# A minibinder against a GlnB-like protein

Our target is GlnB-like protein 1 from the nitrogen fixation nifHD2 region of Methanosarcina barkeri.

Here is its sequence: MKMVRAILRPEWTEEVTDGLAEAGYYSLTKINVFGRGKQKGITVGDVHYDELAKTMIMMAVEDEAVDKVIKIISGKAYTGNMGDGKIFVNTIEAAYTISSGEKGL

The site is a set of beta strands and their adjoining loops, offering backbone hydrogen bonds, hydrophobic patches and charged side chains. Facing it is a 74-residue minibinder. All the structures and binding outcomes we discuss come from computation, not measurement.

The binder starts as: MTEEEAEELRKEMEEGVEEFIEERKDQMSERDIRANRQFAKEMAEMMIQTYRENGEEDDDEDWYMFIAPGALNQ

Folding the sequences together gives this model.
Amino acid sequence: MKMVRAILRPEWTEEVTDGLAEAGYYSLTKINVFGRGKQKGITVGDVHYDELAKTMIMMAVEDEAVDKVIKIISGKAYTGNMGDGKIFVNTIEAAYTISSGEKGL
Amino acid sequence: MTEEEAEELRKEMEEGVEEFIEERKDQMSERDIRANRQFAKEMAEMMIQTYRENGEEDDDEDWYMFIAPGALNQ
């Protein structure tokens, strides 16, 4: 099982989630986040970072689905320009459904 | 990436999230503050792992991410 976290431009989020839904991936969480450039215009001391509104999508998927999910997200979010986003993938040790007590996704 | 470089990145992320919180302290609950501190730690470790695995640095895509105030109330 993997957690997929995708950081996206807000304007592409609906197209991404629509593409995921078409492929049968309905279960996801959207979180509003701010991105702040690591090195863009940074002056040590009283430096203000530029902030950009982003949407983070979080999904738990089986290992076999990861490549497909990444391809859908990347294909829908791609412009070829800086700021298209990033996808992070982490292992989930275990998942439990509260309503049923069932282990797994 | 060396362990010294990784520690510098962790420190930068920690300083960044504290600055983000201070700028917005009257908009942030204790839950928002704790969530942002934890998220910043997770982001730092994911970035460190990526740099170690890929051996690449992408300055234009290296963003520190923070959870918007109230985003967890949905």
């Amino acid at each position: 099982m993997k957690m997929v976290r995708a950081i996206l431009r807000p304007e592409w989020t609906e197209e991404v989630t629509d593409g995921l839904a078409e492929a049968g991936y309905y279960s996801l969480t959207k979180i509003n986040v701010f991105g702040r450039g690591k090195q863009k215009g940074i002056t040590v001391g009283d430096v203000h970072y530029d902030e950009l509104a982003k949407t983070m999508i979080m999904m738990a998927v089986e290992d076999e689905a990861v490549d497909k999910v990444i391809k859908i997200i990347s294909g829908k979010a791609y412009t070829g320009n800086m700021g298209d986003g990033k996808i992070f993938v982490n292992t989930i040790e275990a998942a439990y459904t509260i309503s049923s007590g069932e282990k797994g996704l | 990436m060396t362990e010294e470089e990784a520690e510098e990145l962790r420190k930068e992320m920690e300083e960044g999230v504290e600055e983000f919180i201070e700028e917005r302290k009257d908009q942030m609950s204790e839950r928002d503050i704790r969530a942002n501190r934890q998220f910043a730690k997770e982001m730092a470790e994911m970035m460190i792992q990526t740099y170690r695995e890929n051996g690449e640095e992408d300055d234009d895509e290296d963003w520190y991410m923070f959870i918007a105030p109230g985003a967890l109330n949905q």

A short binder strand, Trp63 to Phe66, pairs with the target's backbone at Phe34 and Arg36. The binder's first helix meets those same target residues, while its second helix lies against the target's Arg5, Met56 and Phe88. Each new design applies one or more substitutions to the running best and is compared with it.

## The strand and the second helix

Assuming the binder acquires F66V, the complex is predicted to be less stable. The binder's Phe66 makes a backbone hydrogen bond with the target's Phe34 and rests against its Arg36. With valine, no reliable bound arrangement emerges. Valine generally suits strands, so we might infer that what is missing is the reach of the ring. We keep the starting design.

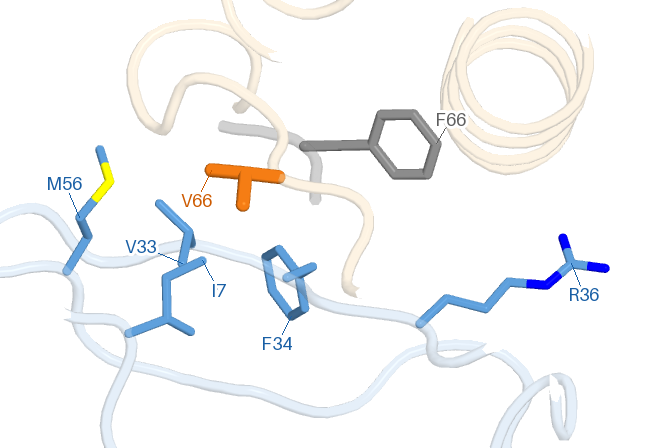
F66V among target residues including Phe34 and Arg36, with the old side chain gray, the new one orange and the target's residues blue. The close-ups each come from a single predicted structure, whose polar contacts are dashed; the description keeps to bonds found in a majority of the models.

The M46E variant's predicted grip on the target is looser than before. Met46, on the binder's second helix, lies against the target's Phe88, and with glutamate the binder cannot be placed with confidence. A plausible reason is the cost of pressing a charge against an aromatic surface.

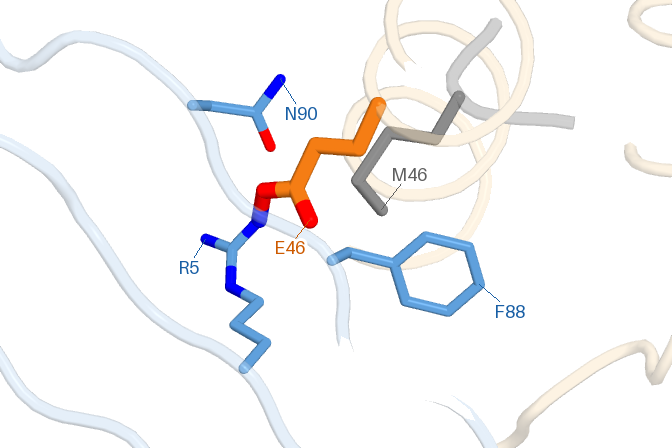
M46E beside the target's Arg5, Phe88 and Asn90.

All told, the M46L variant is expected to bind the target more strongly. Leucine keeps methionine's contact with the target's Phe88 and also touches its Arg5 and Asn90. Branched and less flexible, it probably fits this patch more snugly. M46L goes into the running best.

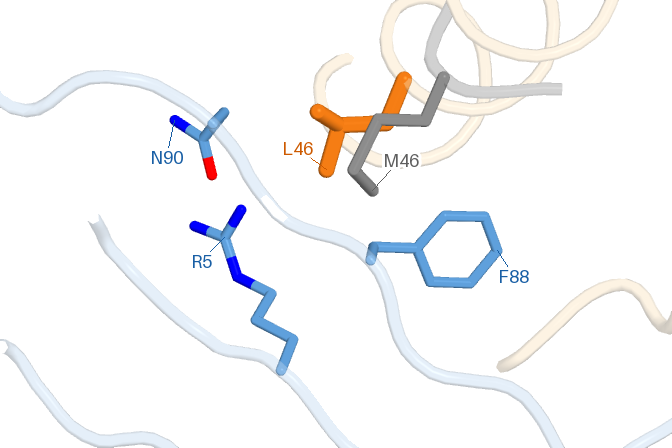
M46L with the target's Arg5, Phe88 and Asn90.

When L46W is applied, the modelled association with the target weakens. Tryptophan still touches the target's Arg5 and Phe88, reaches its Met56, and makes a backbone hydrogen bond to its Asn90. The binder's Gln49 and Thr50 gain contacts too. But the binder's Glu42 loses its salt bridge to the target's Arg5, and the binder's Met43 leaves the target's Phe88. The large ring seems to fit at its neighbors' expense, so leucine stays.

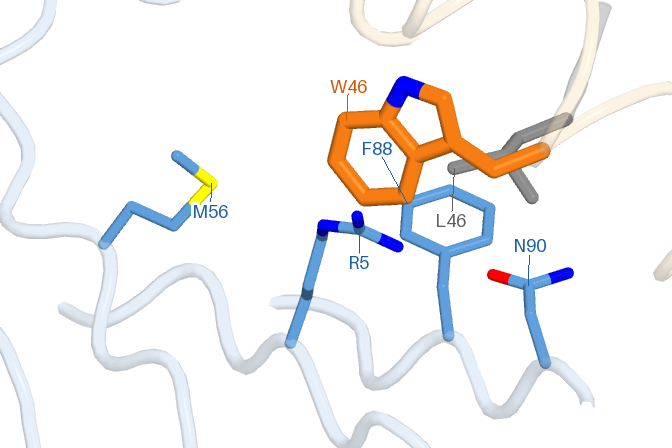
L46W among the target's Arg5, Met56, Phe88 and Asn90.

Here's what L46Q, W63Y and F66I together do to this binder: they sharply lower predicted affinity. Polar glutamine replaces the leucine on the target's Phe88. Tyrosine shrinks the ring that covers the target's Gly35, Arg36, Gly37 and Leu52, and isoleucine removes another ring from the target's Arg36. No dependable complex results, and we cannot divide the blame.

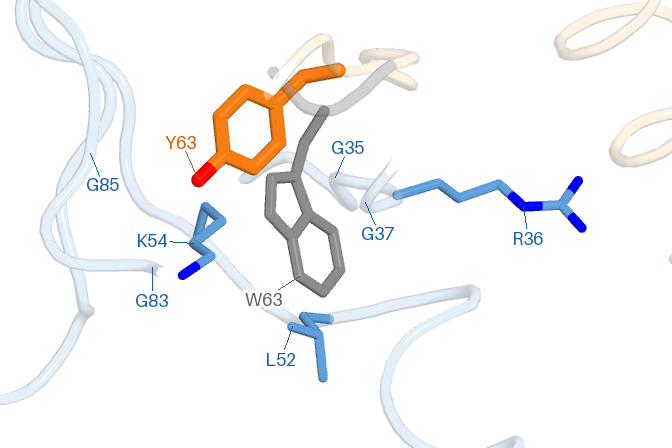
W63Y near target residues including Gly35, Arg36, Gly37 and Leu52.

## The strand along the target's Arg36 and Lys38

Assuming the binder acquires Y64F, we expect a slightly more stable complex. Either residue, at this strand position, bonds to the backbone of the target's Arg36 and leans on its Lys38. Only a hydroxyl is removed, and the contacts don't explain the small gain. The running best now carries M46L and Y64F.

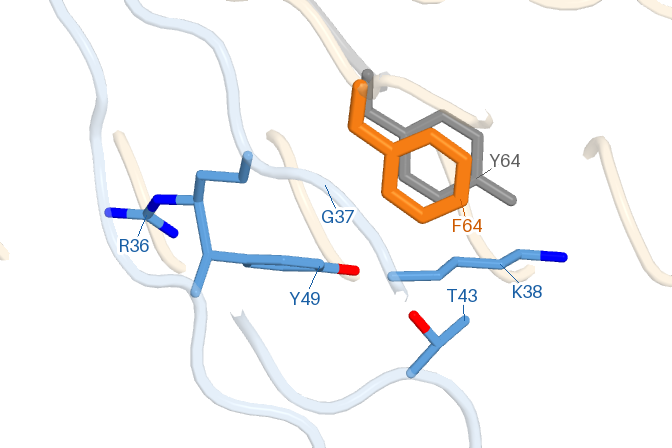
Y64F with the target's Arg36, Gly37, Lys38, Thr43 and Tyr49.

With T50D, W63Q and F66V, the computed grip is far looser than before. The binder's Thr50, on the second helix, only grazes the target's Phe88, and aspartate would bring a charge near that ring. Meanwhile, the strand gives up aromatic side chains that lie on the target's Arg36. Any of these could matter, but there is no trustworthy bound structure to inspect.

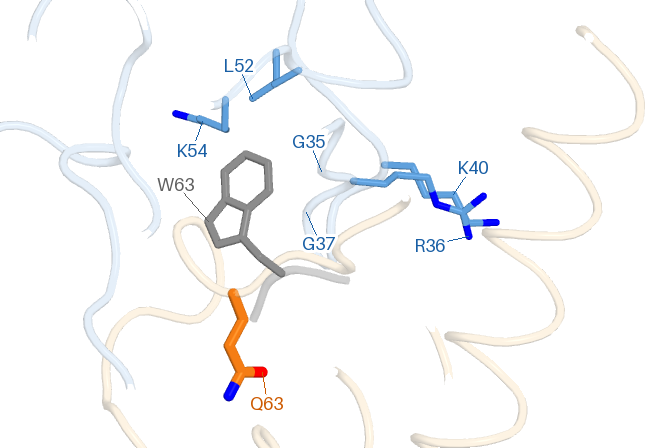
W63Q near target residues including Gly35, Arg36, Gry37 and Leu52.

All told, the design with G16Y, W63Q and F66V is predicted to bind more weakly. On the first helix, the binder's Gly16 hardly reaches the target's Arg36, whereas tyrosine rests on it and hydrogen-bonds to the target's Glu51. The binder's Gln63 trades tryptophan's broad packing for a backbone bond to the target's Arg36, while its Val66 holds the target's Phe34 but leaves that arginine. The binder shifts, and its Glu61 lets go of the target's Met82 and Gly83. Apparently the gains do not cover the losses.

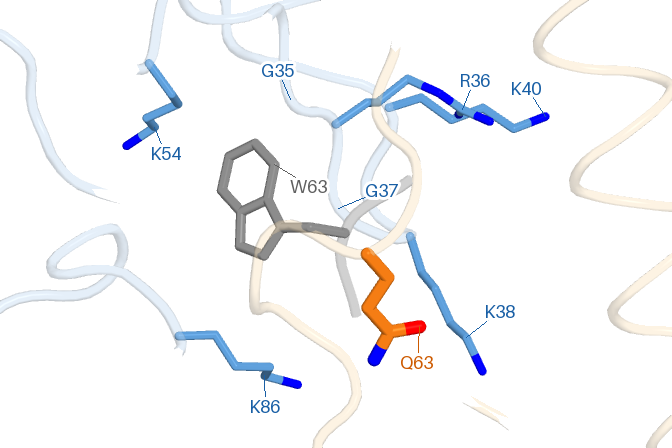
W63Q with target residues including Arg36, Gly37 and Lys38.

When G16Y, M65L and F66V are applied, binding is expected to weaken. The binder's Tyr16 again meets the target's Arg36 and Glu51. In the strand, its Leu65 keeps the target's Ile7 but drops methionine's contacts with the target's Val33 and Gly35, and its Val66 again misses the arginine. F66V is a suspect, having hurt on its own, though this design does not isolate it. The running best is unchanged.

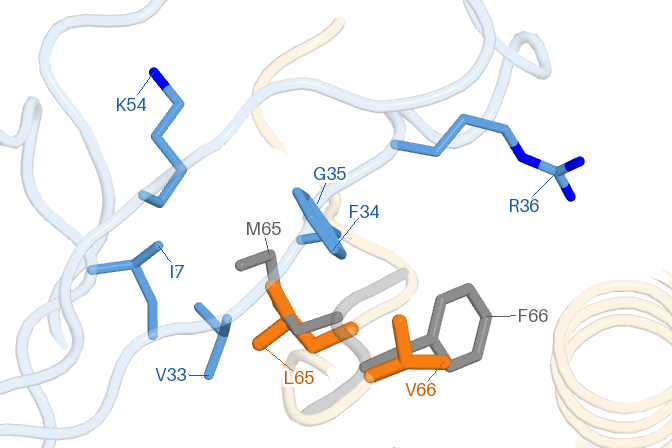
M65L and F66V with target residues including Ile7, Val33, Phe34, Gly35 and Arg36.

Here's what F64S does: it lowers the computed affinity. Serine preserves the backbone bond to the target's Arg36 but loses the ring's contact with the target's Lys38. The binder moves, its Asp62 also parts from that lysine, and its Trp63 comes off the arginine. The ring, we can infer, helps seat this whole stretch.

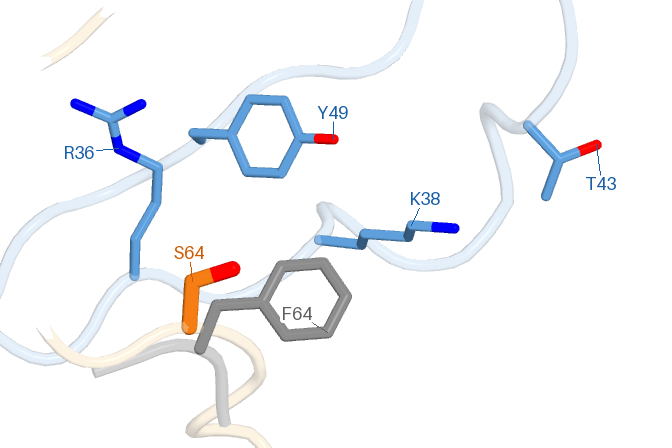
F64S beside the target's Arg36, Lys38, Thr43 and Tyr49.

Assuming the binder acquires G16Y, W63Q and M65L, the modelled complex is more stable. The binder's Tyr16 lies on the target's Arg36, its Gln63 bonds to that arginine's backbone and touches the target's Lys38, and its Leu65 sits on the target's Ile7. The binder resettles, with its Glu61 leaving the target's Met82 for the target's Leu52 and Arg36 backbone.

Each of these substitutions has appeared in weaker designs alongside F66V, which suggests that keeping the binder's Phe66 matters. None earns individual credit, and all three join the running best.

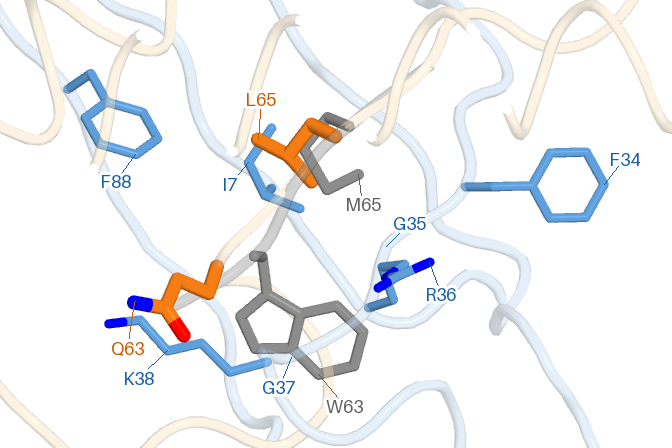
W63Q and M65L with target residues including Ile7, Arg36 and Lys38.

## The strand and its flanking contacts

With L46S, F64Y and L65Y, the predicted grip is about as tight as before. The binder's Ser46 gives up the target's Phe88 but hydrogen-bonds to the target's Asn90. The binder's Tyr65 reaches that same phenylalanine, along with the target's Ile7 and Gly35. At binder position 64, tyrosine keeps the backbone bond and the contact with the target's Lys38, but no longer lies against the target's Arg36 and Gly37. The binder shifts, gains and losses seem to cancel, and we carry none of these forward.

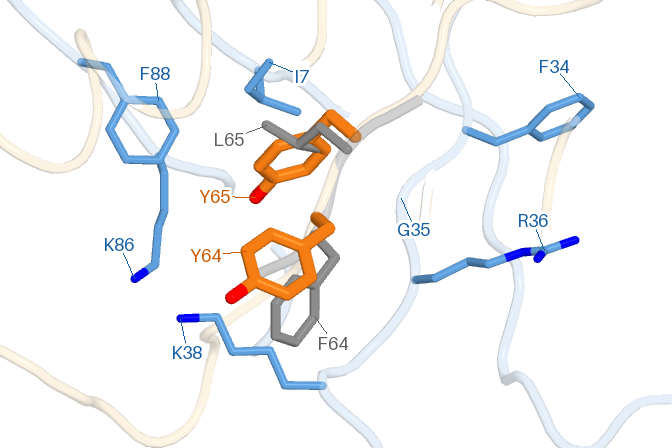
F64Y and L65Y with target residues including Ile7, Gly35, Arg36, Lys38 and Phe88.

All told, F66V alone on this running best is predicted to make binding far weaker. Here the binder's Phe66 spans the target's Phe34, Arg36 and Glu51. Valine retains only the packing and backbone bond with the target's Phe34. The binder's Glu19 and Glu42 also lose their salt bridges to the target's Arg36 and Arg5, respectively. New contacts from the binder's Tyr16 and Leu46 do not compensate, which strengthens the case for the ring.

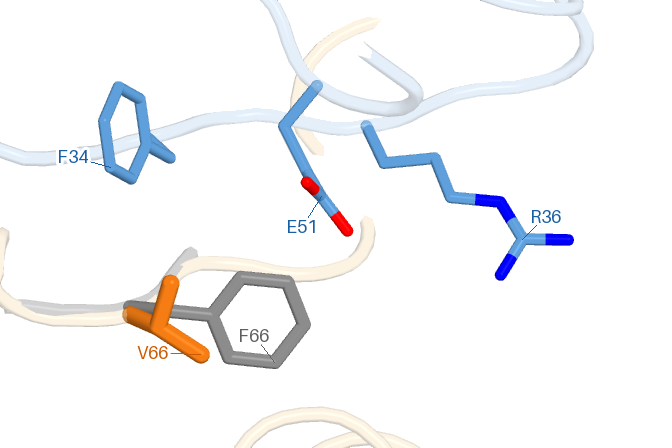
F66V beside the target's Phe34, Arg36 and Glu51.

When A71H is applied, the hold on the target is expected to weaken. The binder's Ala71, in the loop after the strand, tucks against the target's Asn32, whereas histidine finds no lasting contact. Contacts also rearrange in the acidic loop before the strand. Histidine may simply be too bulky here, and we keep alanine.

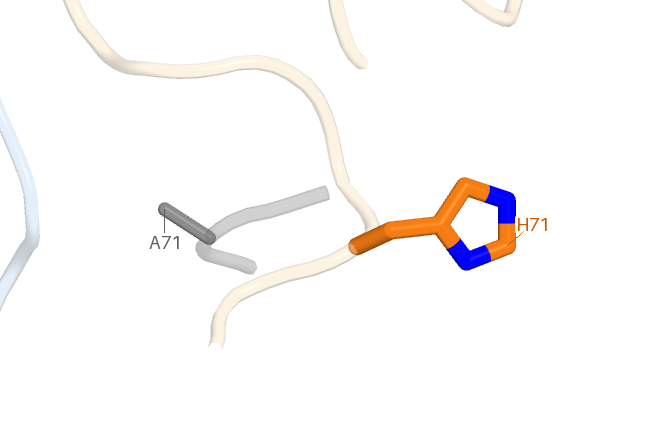
A71H, with the old binder laid onto the new pose and no target residue near enough to draw.

Here's what F64Y does by itself: it greatly lowers predicted affinity. Tyrosine retains the backbone bond to the target's Arg36 but loses phenylalanine's packing on the target's Arg36, Gly37 and Lys38. The binder shifts, and although its Tyr16 gains contacts, its Glu42 loses a salt bridge and its Glu61 a backbone bond.

This hydroxyl makes only a slight difference in the earlier background, and is tolerated alongside L46S and L65Y. Its cost therefore seems to depend on how the surrounding residues seat the strand. Phenylalanine stays.

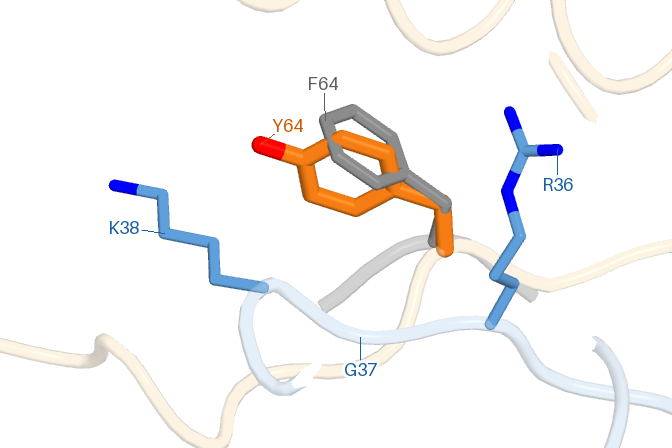
F64Y with the target's Arg36, Gly37 and Lys38.

## The whole interface

The best design overall carries G16Y, M46L, W63Q, Y64F and M65L. It is predicted to bind far better than the start, with moderate confidence in its modelled interface.

Its sequence is: MTEEEAEELRKEMEEYVEEFIEERKDQMSERDIRANRQFAKEMAELMIQTYRENGEEDDDEDQFLFIAPGALNQ

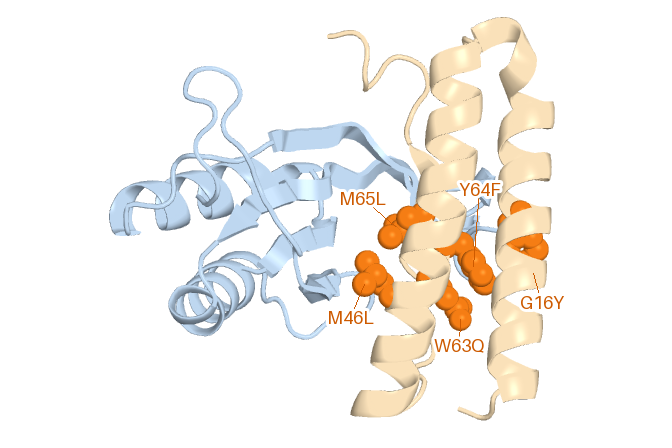
The final complex, with the target pale blue, the binder pale orange and the side chains that differ from the start as orange spheres.

So what does this target want? The predictions favor a binder strand paired with the backbone of the target's Phe34 and Arg36, with phenylalanines at binder positions 64 and 66 covering the target's stretch from Phe34 to Lys38. They favor the binder's Tyr16, Gln63 and Leu65 as a set. On the second helix, they favor a medium-sized hydrophobic residue, leucine, at position 46 against the target's Phe88 and Asn90.

Around this core, the best model pairs the binder's Glu19 with the target's Arg36, its Glu42 with the target's Arg5, and its Glu61 and Asp62 with the target's Lys54, though no substitution tests these salt bridges directly.

As single changes to the binder, the predictions disfavor valine at 66, serine or tyrosine at 64, glutamate or tryptophan at 46, and histidine in place of the small alanine at 71. They also caution against judging a side chain by the contacts it gains without asking what its neighbors lose.